The target is a DUF4030 domain-containing protein from Priestia megaterium.

Target sequence: MCRSKCGSDSKDVKVEVEDTEDVNKVKADIKRQLKENGLNAYKVNVRERNVKQVEKEKRWLDIESEALAHLQENKEYKDVTYKKTEVTLKQPVTVAIVTPISKSDDSSQEYSEKIKREVNTFLQTKEIKERSKGDSYKIVIYDQDDQVIS

Starting minibinder: MPRIRFKRVRLYEDGNEGRLIIYADDDEWTDEELDELEEALEEAFRYPRVVVVIESYKIDPRVMERVLRVMARLSRRKRSVRVELVLR

Co-folded model of the target and the binder:
Amino acid sequence: MCRSKCGSDSKDVKVEVEDTEDVNKVKADIKRQLKENGLNAYKVNVRERNVKQVEKEKRWLDIESEALAHLQENKEYKDVTYKKTEVTLKQPVTVAIVTPISKSDDSSQEYSEKIKREVNTFLQTKEIKERSKGDSYKIVIYDQDDQVIS
Amino acid sequence: MPRIRFKRVRLYEDGNEGRLIIYADDDEWTDEELDELEEALEEAFRYPRVVVVIESYKIDPRVMERVLRVMARLSRRKRSVRVELVLR
């Protein structure tokens, strides 16, 4: 009835399997078990997870958190945050930094380039390069309205 | 900070959501461990929203049976229930 409240009720089973599993068999088995228990209303979603992709996601979550913490040691960047992005095996990791400045400000390019250099310097340290396992990355700076500055 | 901290089962509270984590890696669950699981499931289902996460190398038949049995009993009046299975 109410459009803004559509989907507020949710009964689902989300299954993440390694890419070596038979997705269709897993889905069928789960649906059968749900039916046997009178839980037919539950929706079953099965997706594959690549273990190497999960490992890459985990290491970059830590690395990005540390990079942000390092950046925020400078009070000039205390209000900067990061934006979670999708991590895939074949693409560079996007390190997305969100700033409180507007893209239309005359100083926005200089501000964003300074942040980008600081983050890049952190990511190029020996410790971080080793922990990133040779992953490529790119740094993207967003303004307060989620528009790309650089 | 879990609300319940059993060996194989942890229940976390996040506002109106109960999040139950089941570490189902071992094949040999004792009856006591299965009773603890049921107790934790019942507590989790007292929250308006429930997320049950099962982490396992494979689906453990007795663990899954107990989870489904509690769901069949307790989830009919629940507005939001999600089960997340992480399988290998």
């Amino acid at each position: 009835m109410c459009r803004s409240k559509c989907g507020s009720d949710s009964k689902d089973v989300k299954v993440e399997v390694e890419d070596t599993e038979d997705v269709n068999k897993v889905k069928a088995d789960i649906k059968r078990q749900l039916k046997e228990n009178g839980l037919n209303a539950y929706k079953v979603n099965v997706r594959e997870r690549n273990v190497k992709q999960v490992e890459k996601e985990k290491r970059w979550l830590d690395i990005e958190s540390e990079a942000l913490a390092h950046l925020q040691e400078n009070k000039e960047y205390k209000d900067v945050t990061y934006k979670k992005t999708e991590v895939t095996l074949k693409q560079p990791v996007t390190v997305a930094i969100v700033t409180p400045i507007s893209k239309s400000d005359d100083s926005s390019q200089e501000y964003s380039e300074k942040i980008k250099r600081e983050v890049n310097t952190f990511l190029q340290t020996k410790e971080i390069k080793e922990r990133s396992k040779g992953d490529s990355y790119k740094i993207v700076i967003y303004d307060q309205d989620d528009q790309v500055i650089s | 900070m879990p609300r319940i901290r059993f060996k194989r089962v942890r229940l976390y509270e996040d506002g109106n959501e109960g999040r139950l984590i089941i570490y189902a890696d071992d094949d040999e669950w004792t009856d006591e461990e299965l009773d603890e699981l049921e107790e934790a499931l019942e507590e989790a289902f007292r929250y308006p929203r429930v997320v049950v996460v099962i982490e396992s190398y494979k689906i453990d038949p007795r663990v899954m049976e107990r989870v489904l049995r509690v769901m069949a009993r307790l989830s009919r009046r629940k507005r939001s229930v999600r089960v997340e299975l992480v399988l290998r």

All structures and binding changes described here are computational predictions, not experimental observations.

## Step 1: Arg79Lys

The binder's Arg79, in a loop, forms a salt bridge with target Asp9 and a backbone hydrogen bond with target Ser10. With lysine there, predicted binding is about the same, so the starting design remains the running best. Lys79 keeps the backbone bond and still rests against Asp9, but the salt bridge is gone, which suggests it matters little.

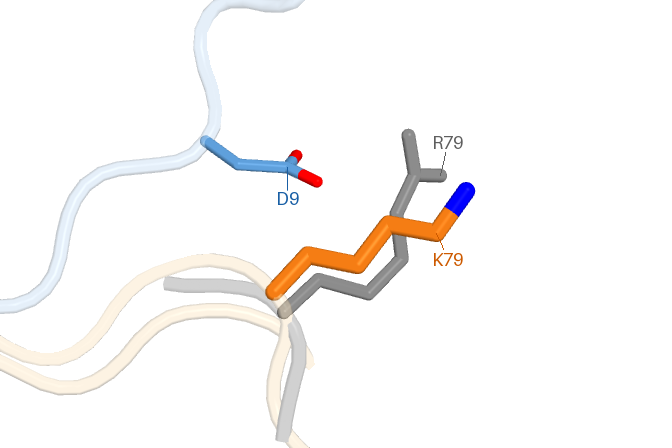
Arg79Lys beside target Asp9, with the old side chain in gray, the new one in orange and the target in blue. Throughout, dashed lines are the polar contacts of just the one model drawn; the text follows the consensus of the predictions, so the two can differ.

## Step 2: Val81Tyr

Val81, on the binder's last strand, pairs its backbone with target Ser10 and Asp12 and leans on target Tyr42. The mutation is expected to hurt and is dropped. The variant cannot be placed reliably on the target, perhaps because a tyrosine ring is too large for the space.

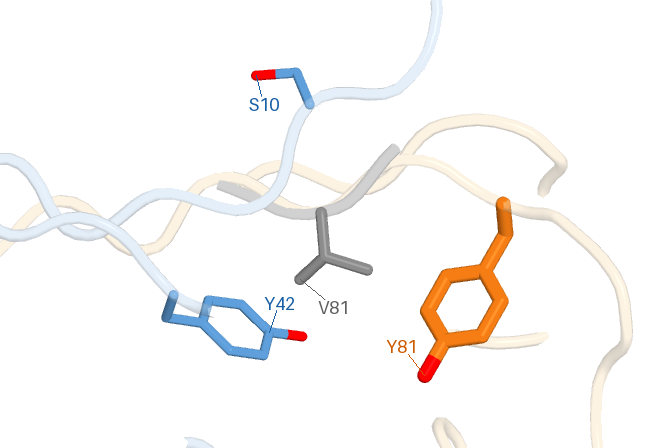
Val81Tyr laid onto the earlier pose, near target Ser10 and Tyr42.

## Step 3: Asp14Asn + Glu17Arg + Val53Ile + Arg79Lys

Of these binder residues, only Arg79 holds steady contacts, with target Asp9 and Ser10. The combination is predicted to bind better and becomes the running best. Lys79 keeps just its backbone bond, and the others make no lasting contact. Arg79Lys alone was neutral, so the gain probably involves the other mutations, though the contacts do not explain it.

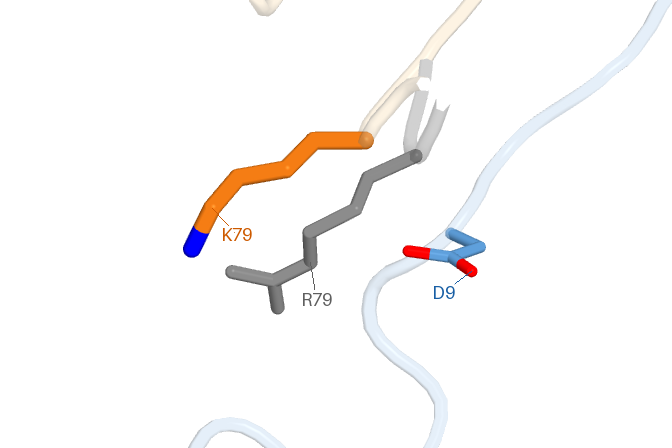
Arg79Lys near target Asp9, with the old binder laid onto the new pose.

## Step 4: Arg10Glu + Leu85Ala

The binder's Arg10 has no steady partner, while Leu85 pairs its backbone with target Lys14 and Glu16 and sits against target Val15. This variant is predicted to bind worse and is set aside. Ala85 keeps those contacts, but the pose shifts and the binder's Lys79 loses its backbone bond. Less hydrophobic bulk at 85 or the charge reversal at 10 could be responsible.

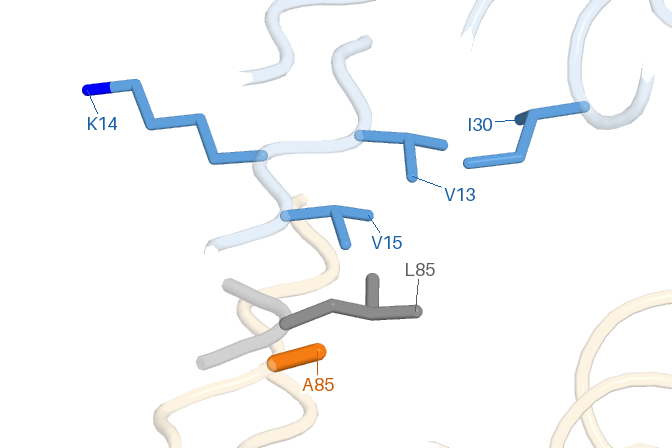
Leu85Ala among target Val13, Lys14, Val15 and Ile30.

## Step 5: Glu55Lys + Met64Glu

The binder's Glu55 makes no steady contact, and its helical Met64 grazes target Ile30 and Gln33. Together the mutations are expected to hurt badly, and neither is kept. No reliable pose emerges. A carboxylate beside hydrophobic Ile30 may be costly, but its effect cannot be separated from that of Lys55.

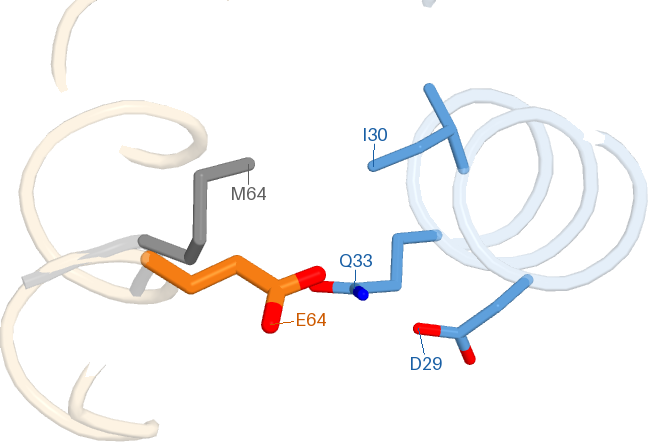
Met64Glu laid onto the earlier pose, near target Asp29, Ile30 and Gln33.

## Step 6: Arg8Lys + Leu85Ile

The binder's Arg8 has no regular contact, and Leu85 lies on target Val15 within the strand pairing. The pair is expected to help, giving a new running best. Lys8 stays unengaged and Ile85 has the same partners as leucine. Beta-branched side chains favor strands, so isoleucine may steady the pairing, although this step does not isolate it.

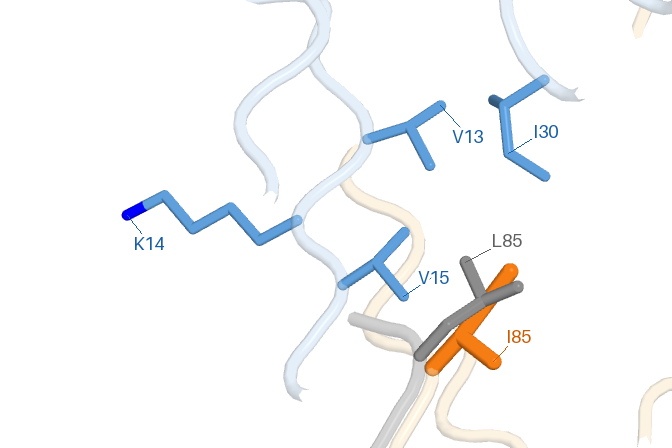
Leu85Ile among target Val13, Lys14, Val15 and Ile30.

## Step 7: Pro2Leu + Glu13Lys

Neither Pro2 nor Glu13 of the binder contacts the target consistently. Predicted binding hardly moves, and the running best stands. The pose shifts, but the new side chains find no partners either, which may explain the tolerance.

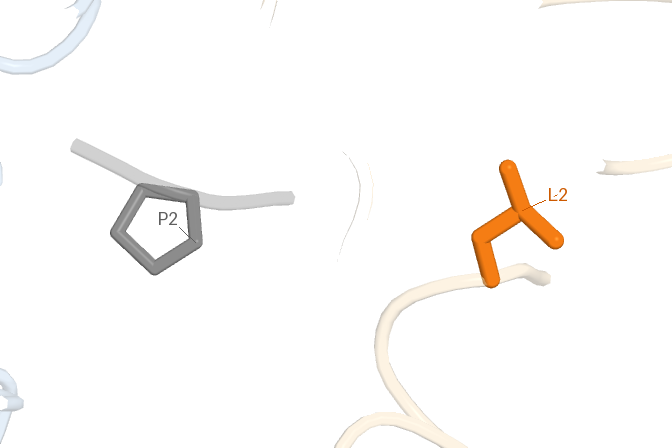
Pro2Leu, with no target residue close enough to draw.

## Step 8: Leu68Lys + Ala72Arg

On the binder's second helix, Leu68 nestles against target Gln33 and Asn37, and Ala72 brushes target Asn37 and Leu39. The variant is predicted to bind far worse and is discarded. Arg72 gains a hydrogen bond to Asn37, but Lys68 loses touch with Gln33. Long, charged side chains probably suit this partly hydrophobic patch poorly.

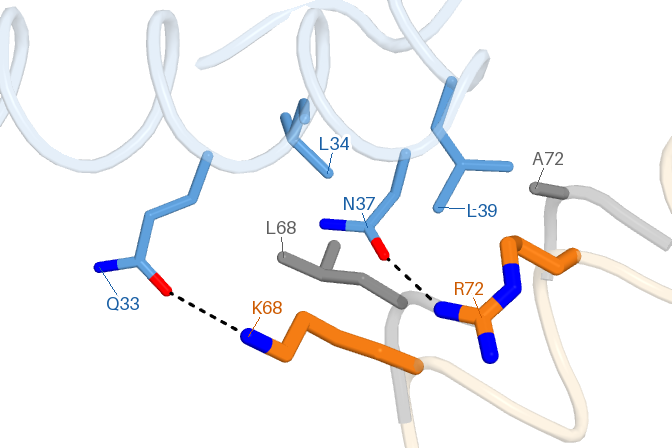
Leu68Lys + Ala72Arg facing target Gln33, Leu34, Asn37 and Leu39.

## Step 9: Arg76Glu + Lys79Leu

In the binder's loop, Arg76 only skims target Lys11, and Lys79 bonds to target Ser10 through its backbone. These mutations are expected to make little difference and are not adopted. Both contacts survive. Position 79 seems to contribute mainly its backbone, which leucine supplies equally well.

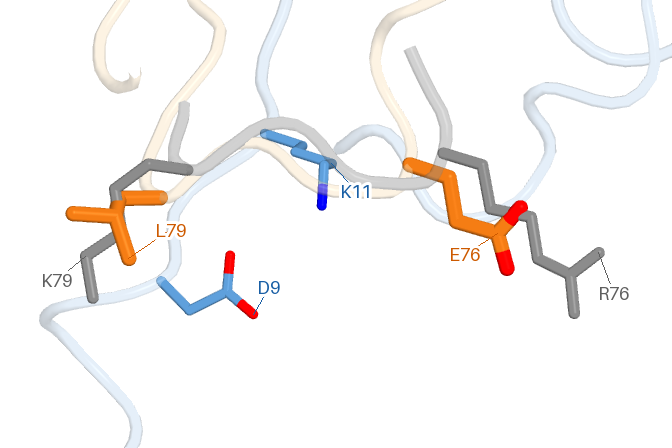
Arg76Glu + Lys79Leu near target Asp9 and Lys11.

## Step 10: Val83Ala + Arg88Asn

The binder's Val83 pairs with the backbone of target Asp12 and Lys14 and covers target Val13, while its terminal Arg88 lightly touches target Glu18. Much worse binding is predicted, so the running best is unchanged. Ala83 retains its partners, and Asn88 lies against target Val54 and Lys58. Alanine covers less surface and favors strands less than valine, a plausible cause, though Asn88 may share the blame.

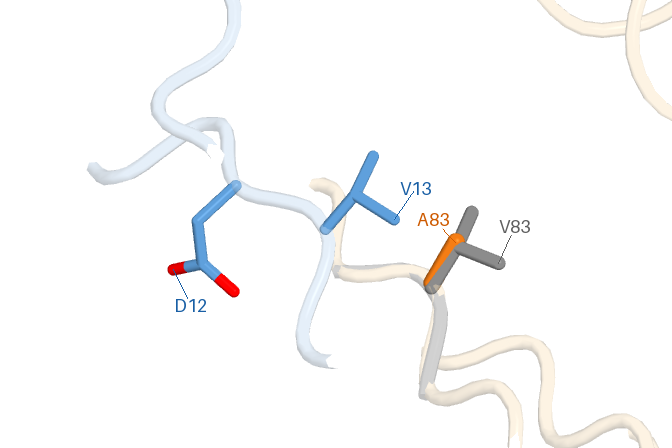
Val83Ala beside target Asp12 and Val13, with the old binder laid onto the new pose.

## Step 11: Met1Gly

The binder's first residue has no stable contact with the target. Removing its side chain is expected neither to help nor to hurt, and the mutation is not kept here. Glycine is equally unengaged, as one might expect of a loose chain end.

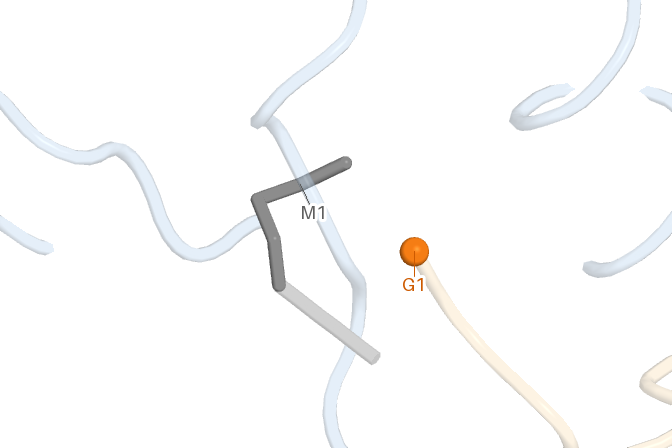
Met1Gly, with no target residue near enough to show.

## Step 12: Ser75Glu + Arg82Asn + Val83Tyr + Leu87Tyr

The binder's Ser75 hydrogen-bonds to target Tyr42, and Arg82 lies across target Asp12 and Lys14. Its Val83 and Leu87 join the strand pairing and touch target Val13 and Val17, respectively. This set is expected to hurt severely and is rejected. The complex has no dependable pose. The tyrosines may crowd the paired strands, but no single mutation can be blamed.

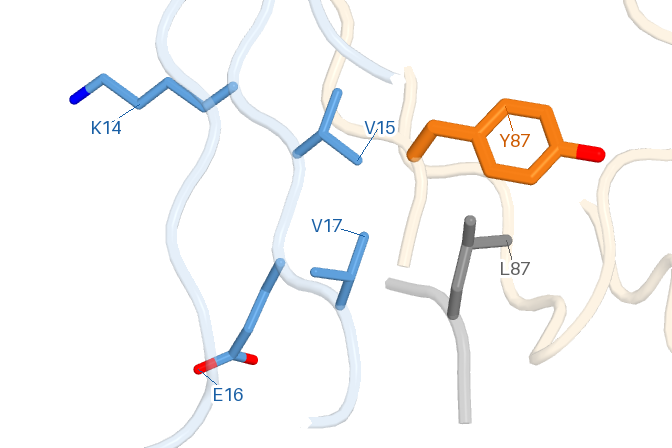
Leu87Tyr laid onto the earlier pose, along target Lys14, Val15, Glu16 and Val17.

## Step 13: Glu55Ala

Glu55, in the binder's sheet, has no steady target partner. The alanine variant is predicted to bind better and takes over as the running best. The pose shifts: Ala55 grazes target Lys58 and Leu61, and the binder's Arg10 forms salt bridges with target Asp62 and Glu66, though it also nears the like-charged target Arg131. Removing a long, negative side chain likely lets the sheet settle against this acid-rich target helix.

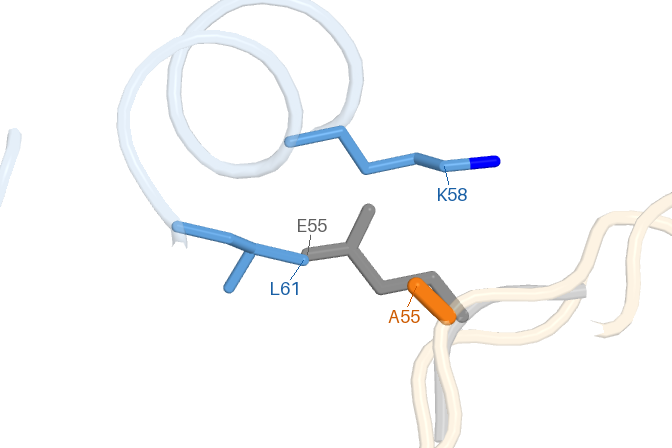
Glu55Ala near target Lys58 and Leu61, with the old binder laid onto the new pose.

## Step 14: Tyr23Phe

In the running best, the binder's Tyr23 hydrogen-bonds to target Asp62. Deleting its hydroxyl is expected to hurt greatly, so tyrosine stays. Phe23 still touches Asp62 but cannot bond to it, and the binder's Tyr12 loses its hydrogen bond to target Glu66. The hydroxyl appears to hold this part of the sheet in position.

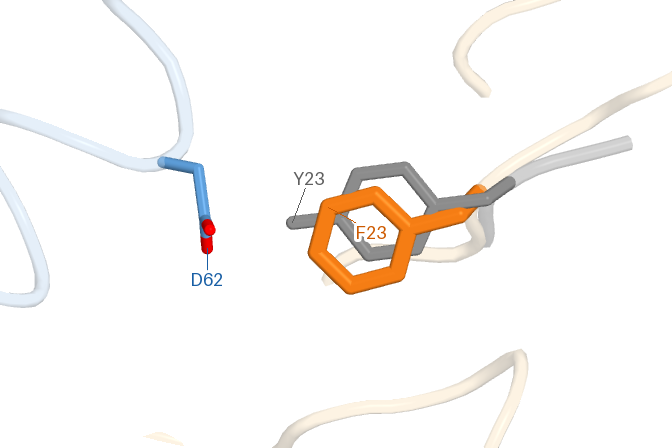
Tyr23Phe beside target Asp62.

## Step 15: Glu13Lys + Tyr23Phe

The binder's Glu13 now brushes target Leu68, and Tyr23 bonds to target Asp62. The double mutant is predicted to bind far worse and is not carried forward. Neither new residue holds a contact, and the binder's Tyr12 and Arg19 lose hydrogen bonds to the target helix. Tyr23Phe alone was similarly damaging, so the missing hydroxyl is probably explanation enough.

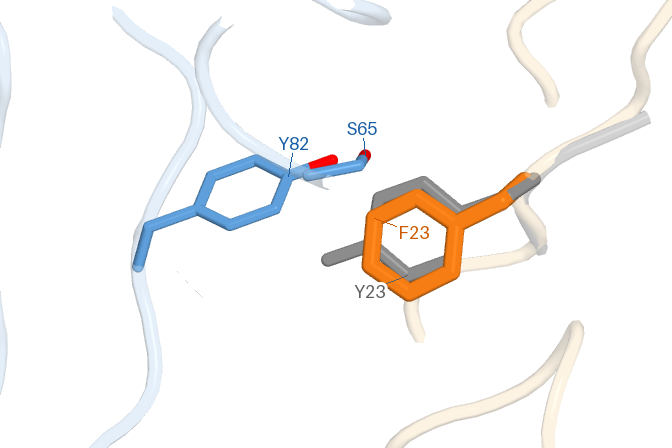
Tyr23Phe with target Ser65 and Tyr82, the old binder laid onto the new pose.

## Step 16: Met1Gly + Val86Phe

The binder's Met1 now glances off target Ala69 and Glu73, and Val86 rests on target Val54. These mutations are expected to help, and both enter the running best. Gly1 stays marginal, whereas Phe86 reaches target Glu16, Glu57, Lys58 and Leu61. Met1Gly was neutral in an earlier design, so the likely contributor is the ring, filling space between the target's strand and helix.

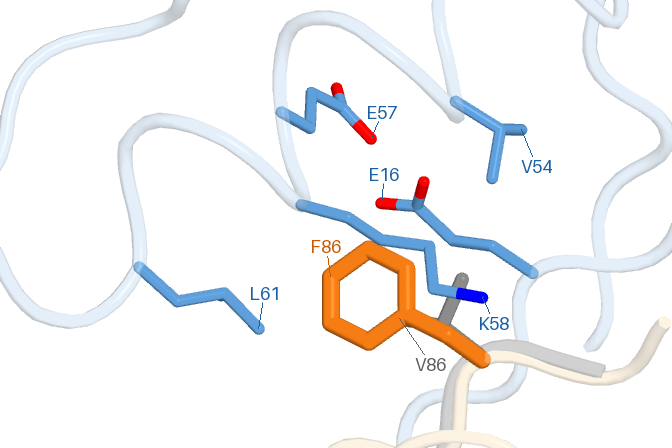
Val86Phe among target Glu16, Val54, Glu57, Lys58 and Leu61.

## Step 17: Ile85Leu

The binder's Ile85 pairs with target Lys14 and Glu16 and sits on target Val15. Restoring leucine is predicted to make binding much worse, and isoleucine is retained. Local contacts look unchanged, yet the binder's Tyr12 loses its hold on target Asp62 and Glu66. Beta-branching may help set the sheet's position, which would also fit the results with alanine in step 4 and isoleucine in step 6.

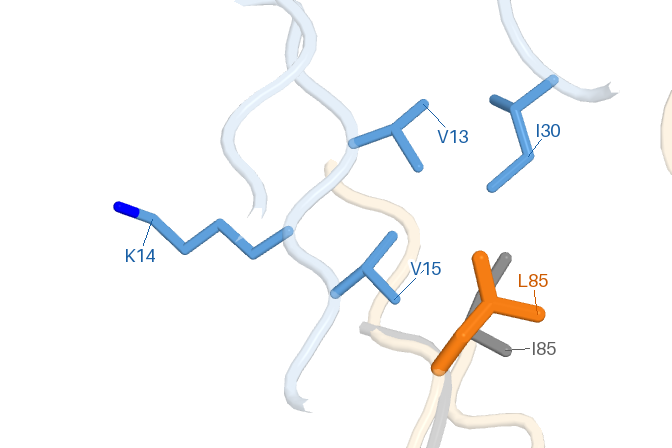
Ile85Leu among target Val13, Lys14, Val15 and Ile30.

## What this target favors

The best design overall comes from step 16. It has a confidently modelled interface and is predicted to bind far better than the start.

Final minibinder: GPRIRFKKVRLYENGNRGRLIIYADDDEWTDEELDELEEALEEAFRYPRVVVIIASYKIDPRVMERVLRVMARLSRRKKSVRVEIFLR

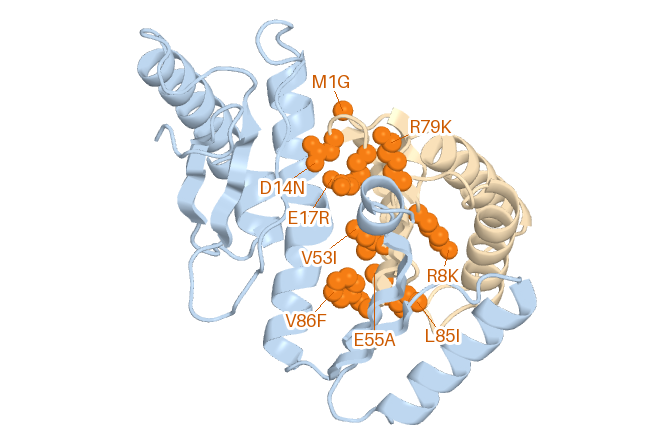
The final complex, with the target in pale blue, the binder in pale orange and side chains that differ from the start as orange spheres.

The predictions favor a binder strand that pairs with the target backbone from Ser10 to Glu16. It does best with beta-branched hydrophobic residues (Val81, Val83 and Ile85), followed by Phe86 reaching toward the target helix and Leu87 covering target Val15, Val17 and Val26. Binder position 79 accepts varied side chains.

On one side, the binder's helix offers hydrophobic Leu68 to target Gln33 and Asn37, and Met71 to target Leu39 and Tyr42. On the other, its sheet meets target Asp62 and Glu66 with the hydroxyls of Tyr23 and Tyr12 and the positive charge of Arg10, helped by a small, neutral Ala55.

The predictions argue against losing the Tyr23 hydroxyl, leucine at binder position 85 and tyrosine at 81. Less certainly, because these mutations came in combinations, they disfavor alanine at 83 or 85 and charged residues at 64, 68 and 72 on the binder's helix.